# Side-chain swaps in a minibinder for an Acinetobacter protein

The target was a chalcone isomerase domain-containing protein from Acinetobacter, possibly just one domain of it.

Target sequence: MATAFQKIAISTALVMGCSFCPWAQAQSLNQCGNGPLMVGQKQVGMASYFAQNCSQFWEKQNIQMDFSYTQNIPEWAFKRAATHLLKRNVKDAKIHALFNPITDLYRPVRSGDLYRLKYNHATQTLSLSLNQQGLGQLKHPLAQQYFNIWLGPQPFSAKLKQQLLN

Starting binder sequence: MSEEKKKIKELLDLLKNENPEEVPLEKFEEYMDFFIKYLKEKYGLKGKKLTKEDLFDFDIDDDEDFEVSFKLSYYYYLKKEKKK

All structures and binding effects here were predicted by a model, and none was measured.

1. Lys16Gln and Phe56Tyr together made the binder more likely to bind, by the model, and this variant became the current lead. The contacts did not show why: position 16 in helix 1 kept its backbone hydrogen bond to target Gln41, and the ring at 56 in helix 3 still lay against target Trp76. Neither swap could be credited alone.

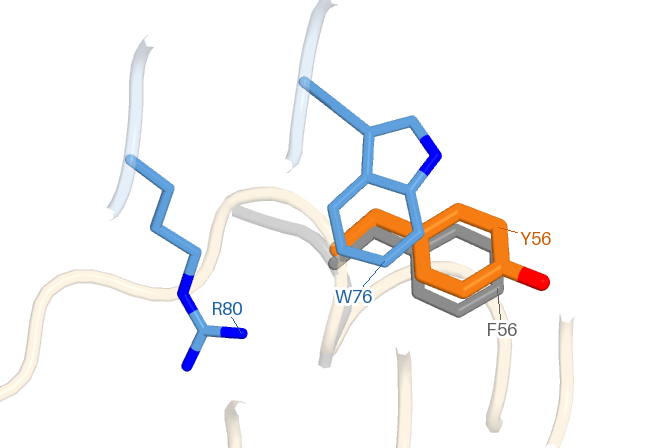
Phe56Tyr near target Trp76 and Arg80, with the old side chain in gray, the new one in orange and target residues in blue. These views use one predicted model apiece and draw its polar contacts as dashes; the discussion ignores those that don't recur across predictions.

2. Asp63Glu and Ser73Asn, both in helix 4, were predicted to be tolerated, with no gain, and were not kept. The longer acid preserved the hydrogen bond to target His84 and the salt bridge to target Arg88, and also leaned on that arginine. Asn73 met target Trp76 as the serine had, so both replacements largely repeated existing interactions.

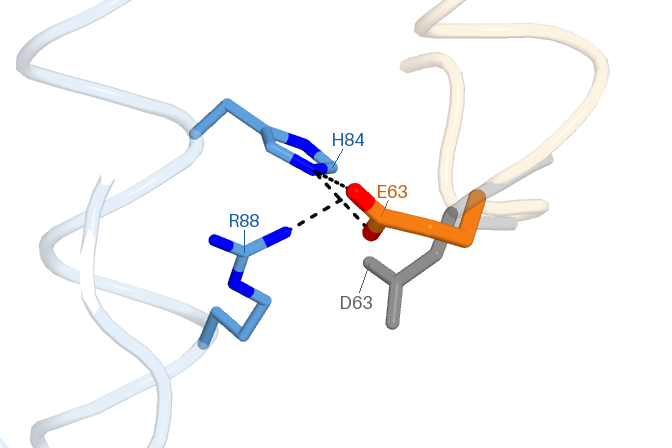
Asp63Glu with target His84 and Arg88.

3. Pro20Tyr with Phe66Gln left predicted binding about where it was, and the current lead stood. In its loop, Tyr20 rested against target Lys42, which the proline had only grazed. In helix 4, Gln66 exchanged the ring's packing on target Arg80 for a hydrogen bond and stayed against target His84. Binder Asp63 lost its salt bridge, so gains and losses may have cancelled.

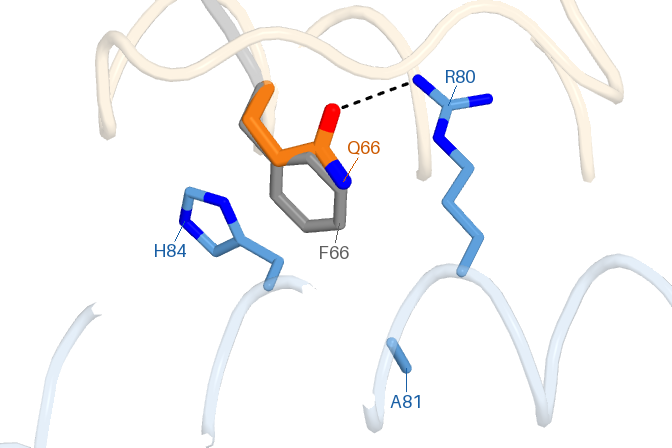
Phe66Gln beside target Arg80, Ala81 and His84.

4. The loop swaps Glu21Gly and Asp61Ile were predicted to be severely damaging and were discarded. Glu21 had formed a salt bridge with target Lys42, and Asp61 with target Lys87. The variant could not be placed reliably on the target, so its contacts were unknown. Losing both charge pairs was a plausible cause, although a flexible glycine or an exposed isoleucine might also have unsettled the loops.

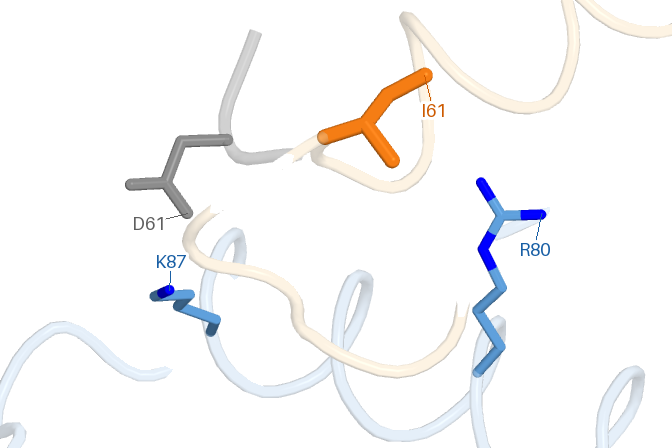
Asp61Ile near target Arg80 and Lys87, with the variant superimposed on the earlier design's pose.

5. With Ser69Trp and Leu78His in helix 4, the design was neither a better nor a poorer predicted binder, and the current lead remained. Trp69 gave up the serine's hydrogen bond to target Arg80 and instead packed against that residue and target Trp76. His78 kept the leucine's contact with target Lys42 and added a hydrogen bond to it. There was apparently room for both rings, but no net benefit.

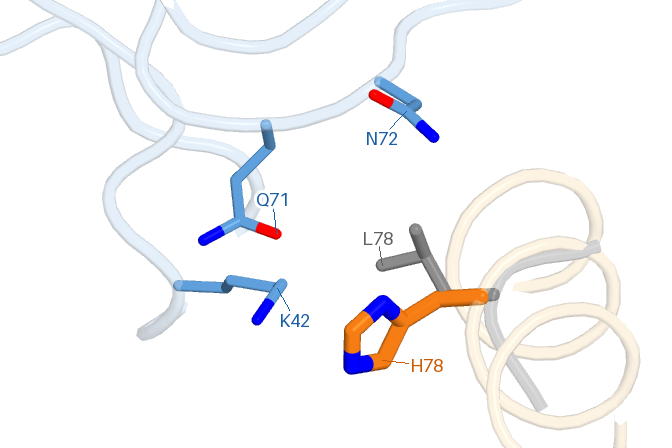
Leu78His with target Lys42, Gln71 and Asn72.

6. Gln16Glu and Glu81Gln made no real difference to the likelihood of binding, by the model, and neither was retained. The backbone hydrogen bond from position 16 to target Gln41 survived, as suits a main-chain contact. Position 81, late in helix 4, only brushed target Asn72 as either acid or amide, which probably left its charge little to influence.

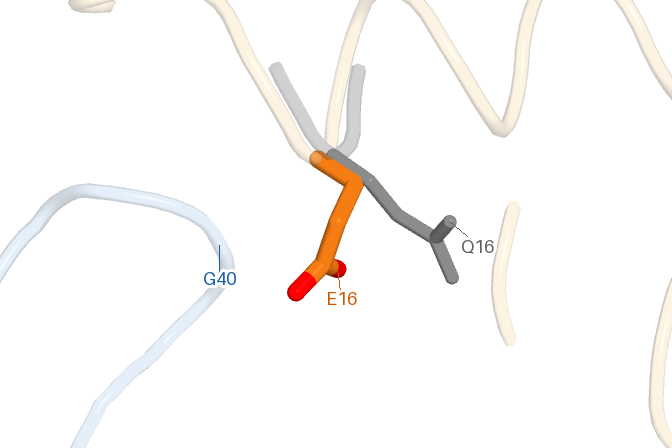
Gln16Glu near target Gly40.

7. The single swap Glu67Gln was predicted to be neutral and was set aside. This helix 4 glutamate had no persistent partner on the target, and the glutamine came only into glancing contact with target Arg88. Binder Asp63 settled against that arginine, while binder Ile60 lost its backbone hydrogen bond to target His84. The charge at 67 seemed dispensable.

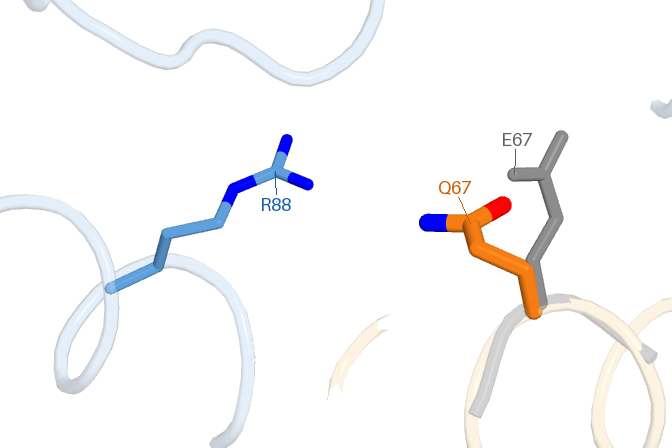
Glu67Gln near target Arg88.

8. Tyr75Phe gave a design expected to be a stronger binder, which took over as the current lead. In helix 4, the tyrosine had packed against target Val39 and hydrogen-bonded to the backbone of target Val39 and Gln41. Phenylalanine kept only the packing. A partly buried hydroxyl must shed its water, and these bonds may not have repaid that cost, though the contacts alone did not explain the gain.

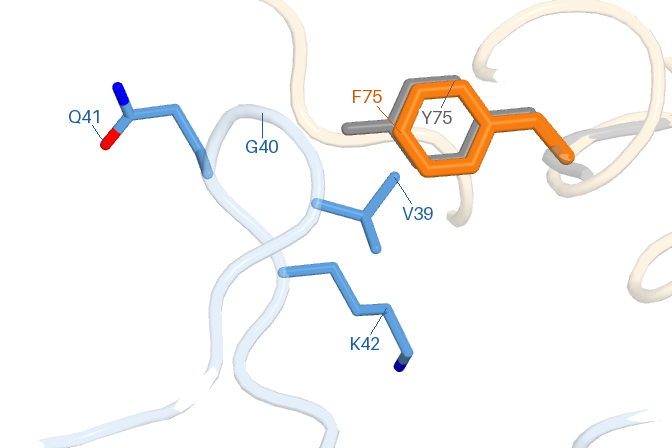
Tyr75Phe beside target Val39, Gly40, Gln41 and Lys42.

9. Next door, Tyr74Phe was predicted to be tolerated without advantage, so the current lead kept its tyrosine. The ring still sat among target Val39, Val44 and Ile73, but lost its contact with target Pro74 and its hydrogen bond to the backbone of target Asn72. Binder Glu21 and Phe75 gained packing on target Lys42. The hydroxyl appeared optional in this largely hydrophobic patch.

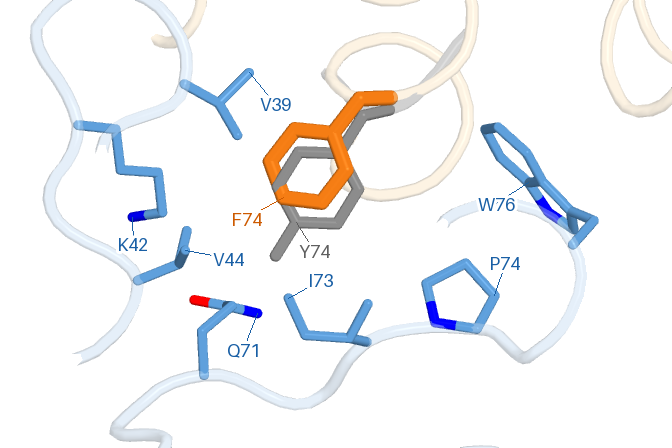
Tyr74Phe among target Val39, Lys42, Val44, Gln71, Ile73, Pro74 and Trp76.

10. Combining Phe75Val with Leu78Tyr produced a far poorer predicted binder, and both swaps were dropped. Phe75 had covered target Val39 and Leu78 had rested on target Lys42, but neither replacement held a lasting contact. Binder Leu55 also lost its backbone hydrogen bond to target Arg80. Valine was probably too short, and it favors helices less, but a poor fit of Tyr78 could equally have contributed.

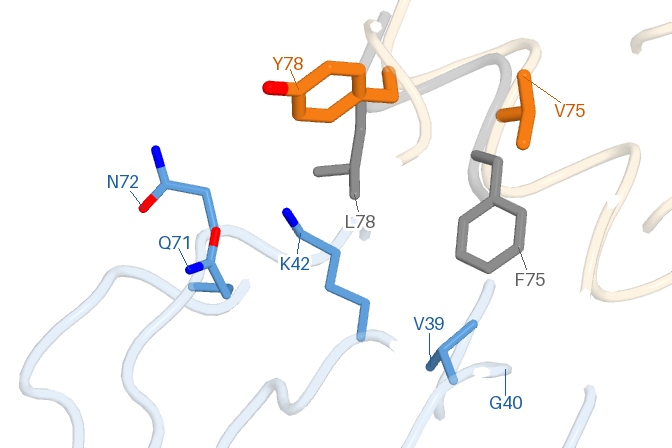
Leu78Tyr and Phe75Val near target Val39, Gly40, Lys42, Gln71 and Asn72.

11. The reversal Tyr56Phe left a design expected to bind about as strongly as the current lead, which retained Tyr56. Either ring packed against target Trp76, so the hydroxyl seemed to matter little. That pointed to Lys16Gln as the likelier source of the gain in step 1, perhaps by removing a positive charge near target Lys42, although the binder had since changed at position 75.

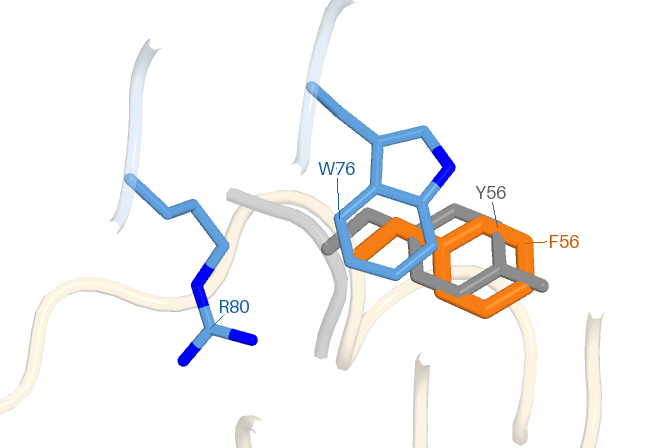
Tyr56Phe beside target Trp76 and Arg80.

12. Tyr74Phe, now paired with Tyr77Trp, was predicted to be advantageous, and both swaps entered the current lead. Phe74 lacked the hydrogen bond to target Asn72 but packed against target Val39, Val44, Ile73 and Pro74. One helical turn along, Trp77 kept the tyrosine's contacts with target Pro74 and Trp76 and extended to Asn72. Since Tyr74Phe alone had been neutral, the broader indole probably supplied the gain, possibly helped by Phe74.

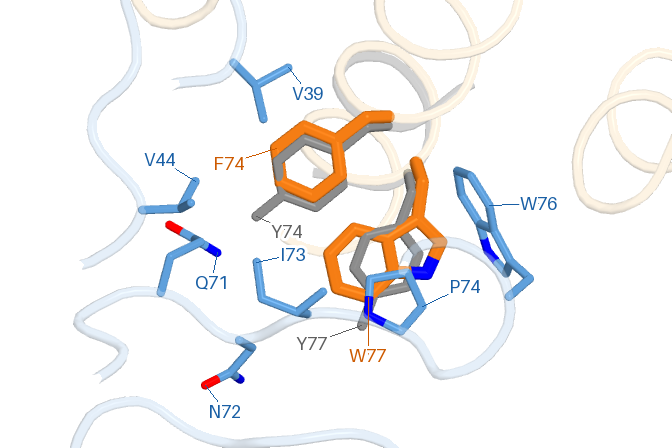
Tyr74Phe and Tyr77Trp with target Val39, Val44, Gln71, Asn72, Ile73, Pro74 and Trp76.

13. After Pro20Asp and Lys71Tyr, the binder was about as likely to bind as before, by the model, and the pair was not adopted. Asp20 kept the proline's packing on target Lys42 and added a salt bridge. Tyr71 in helix 4 lay against target Val39 and Gly40, which the lysine had scarcely reached. Why these added contacts brought no benefit was unclear.

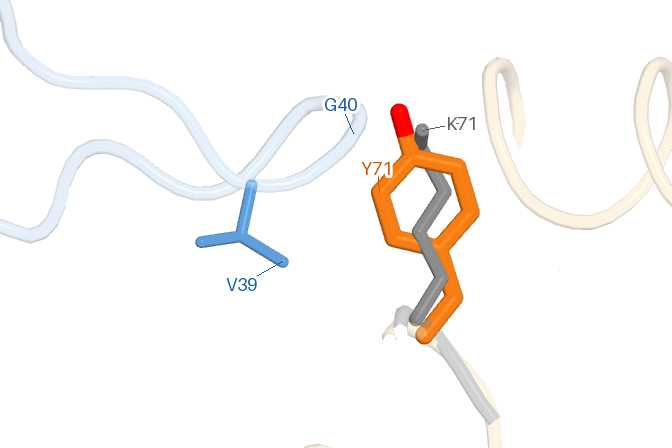
Lys71Tyr beside target Val39 and Gly40.

14. Asp59Arg and Phe75Leu were predicted to be tolerated, without displacing the current lead. The loop arginine replaced a salt bridge to target Lys87 with two positive charges close together, and binder Asp63 lost its bridge to target Arg88, with surprisingly little consequence. Leu75 still reached target Val39, unlike the earlier valine, suggesting that this position needed hydrophobic reach more than an aromatic ring.

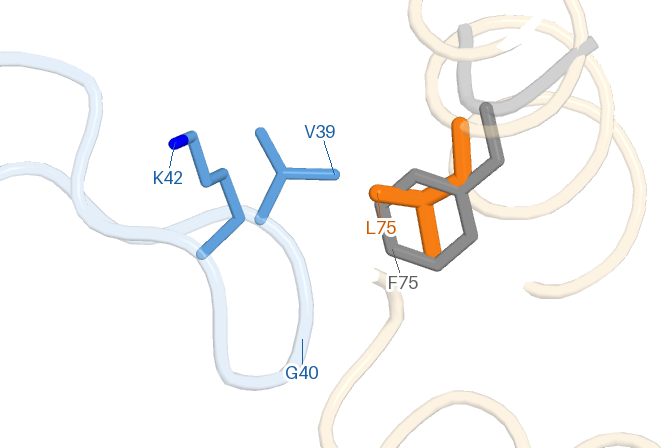
Phe75Leu near target Val39, Gly40 and Lys42.

15. Asp59Asn with Phe66Gln yielded an equally good predicted binder, and the current lead was unchanged. Asn59 lost the salt bridge to target Lys87 and merely skimmed target Arg80. Gln66 again hydrogen-bonded to Arg80 and packed against target His84. The acid at 59 again looked dispensable, perhaps because binder Asp61 could pair with the same lysine.

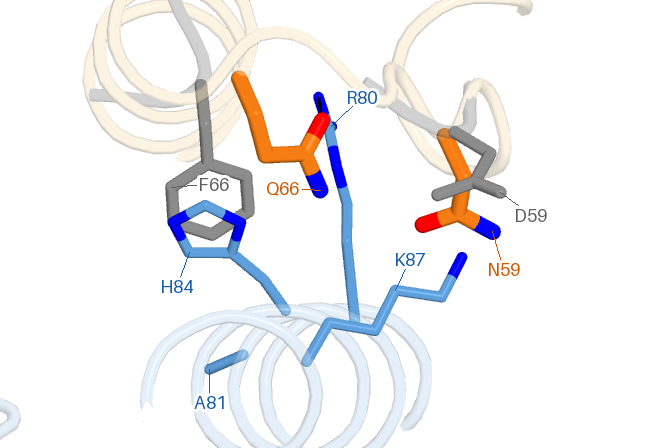
Phe66Gln and Asp59Asn with target Arg80, Ala81, His84 and Lys87.

The best design overall came from step 12 and carried Lys16Gln, Phe56Tyr, Tyr74Phe, Tyr75Phe and Tyr77Trp. It was a far better predicted binder than the start, with a confidently modelled interface.

Final binder sequence: MSEEKKKIKELLDLLQNENPEEVPLEKFEEYMDFFIKYLKEKYGLKGKKLTKEDLYDFDIDDDEDFEVSFKLSFFYWLKKEKKK

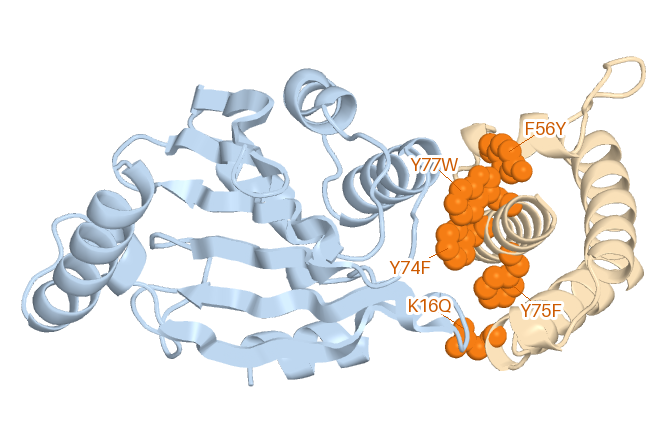
The whole final complex, with the target in pale blue, the binder in pale orange and side chains that differ from the start as orange spheres.

For this target, the predictions favored large hydrophobic side chains along binder helix 4. Phe70, never varied, covered target Val39, Ala77 and Ala81. Position 74 took either Phe or Tyr against target Val39, Val44, Ile73 and Pro74, and Trp77, tested alongside Phe74, spread over target Asn72, Pro74 and Trp76. At 75, Phe was preferred to Tyr, and Leu was tolerated. Either ring served at 56 against target Trp76, and Gln or Glu at 16.

Around this core, the predictions favored keeping acids opposite the target's basic residues: binder Glu21 at Lys42, Asp61 at Lys87, and Asp or Glu at 63 facing His84 and Arg88. The binder backbone at 55, 58 and 60 also hydrogen-bonded to target Arg80 or His84. Positions 59 and 66 were more permissive, and extra contacts from 20, 69 and 71 brought no evident gain. The changes to avoid were Glu21Gly with Asp61Ile, and Phe75Val with Leu78Tyr, each predicted to be very damaging as a pair, with the blame within each pair unresolved.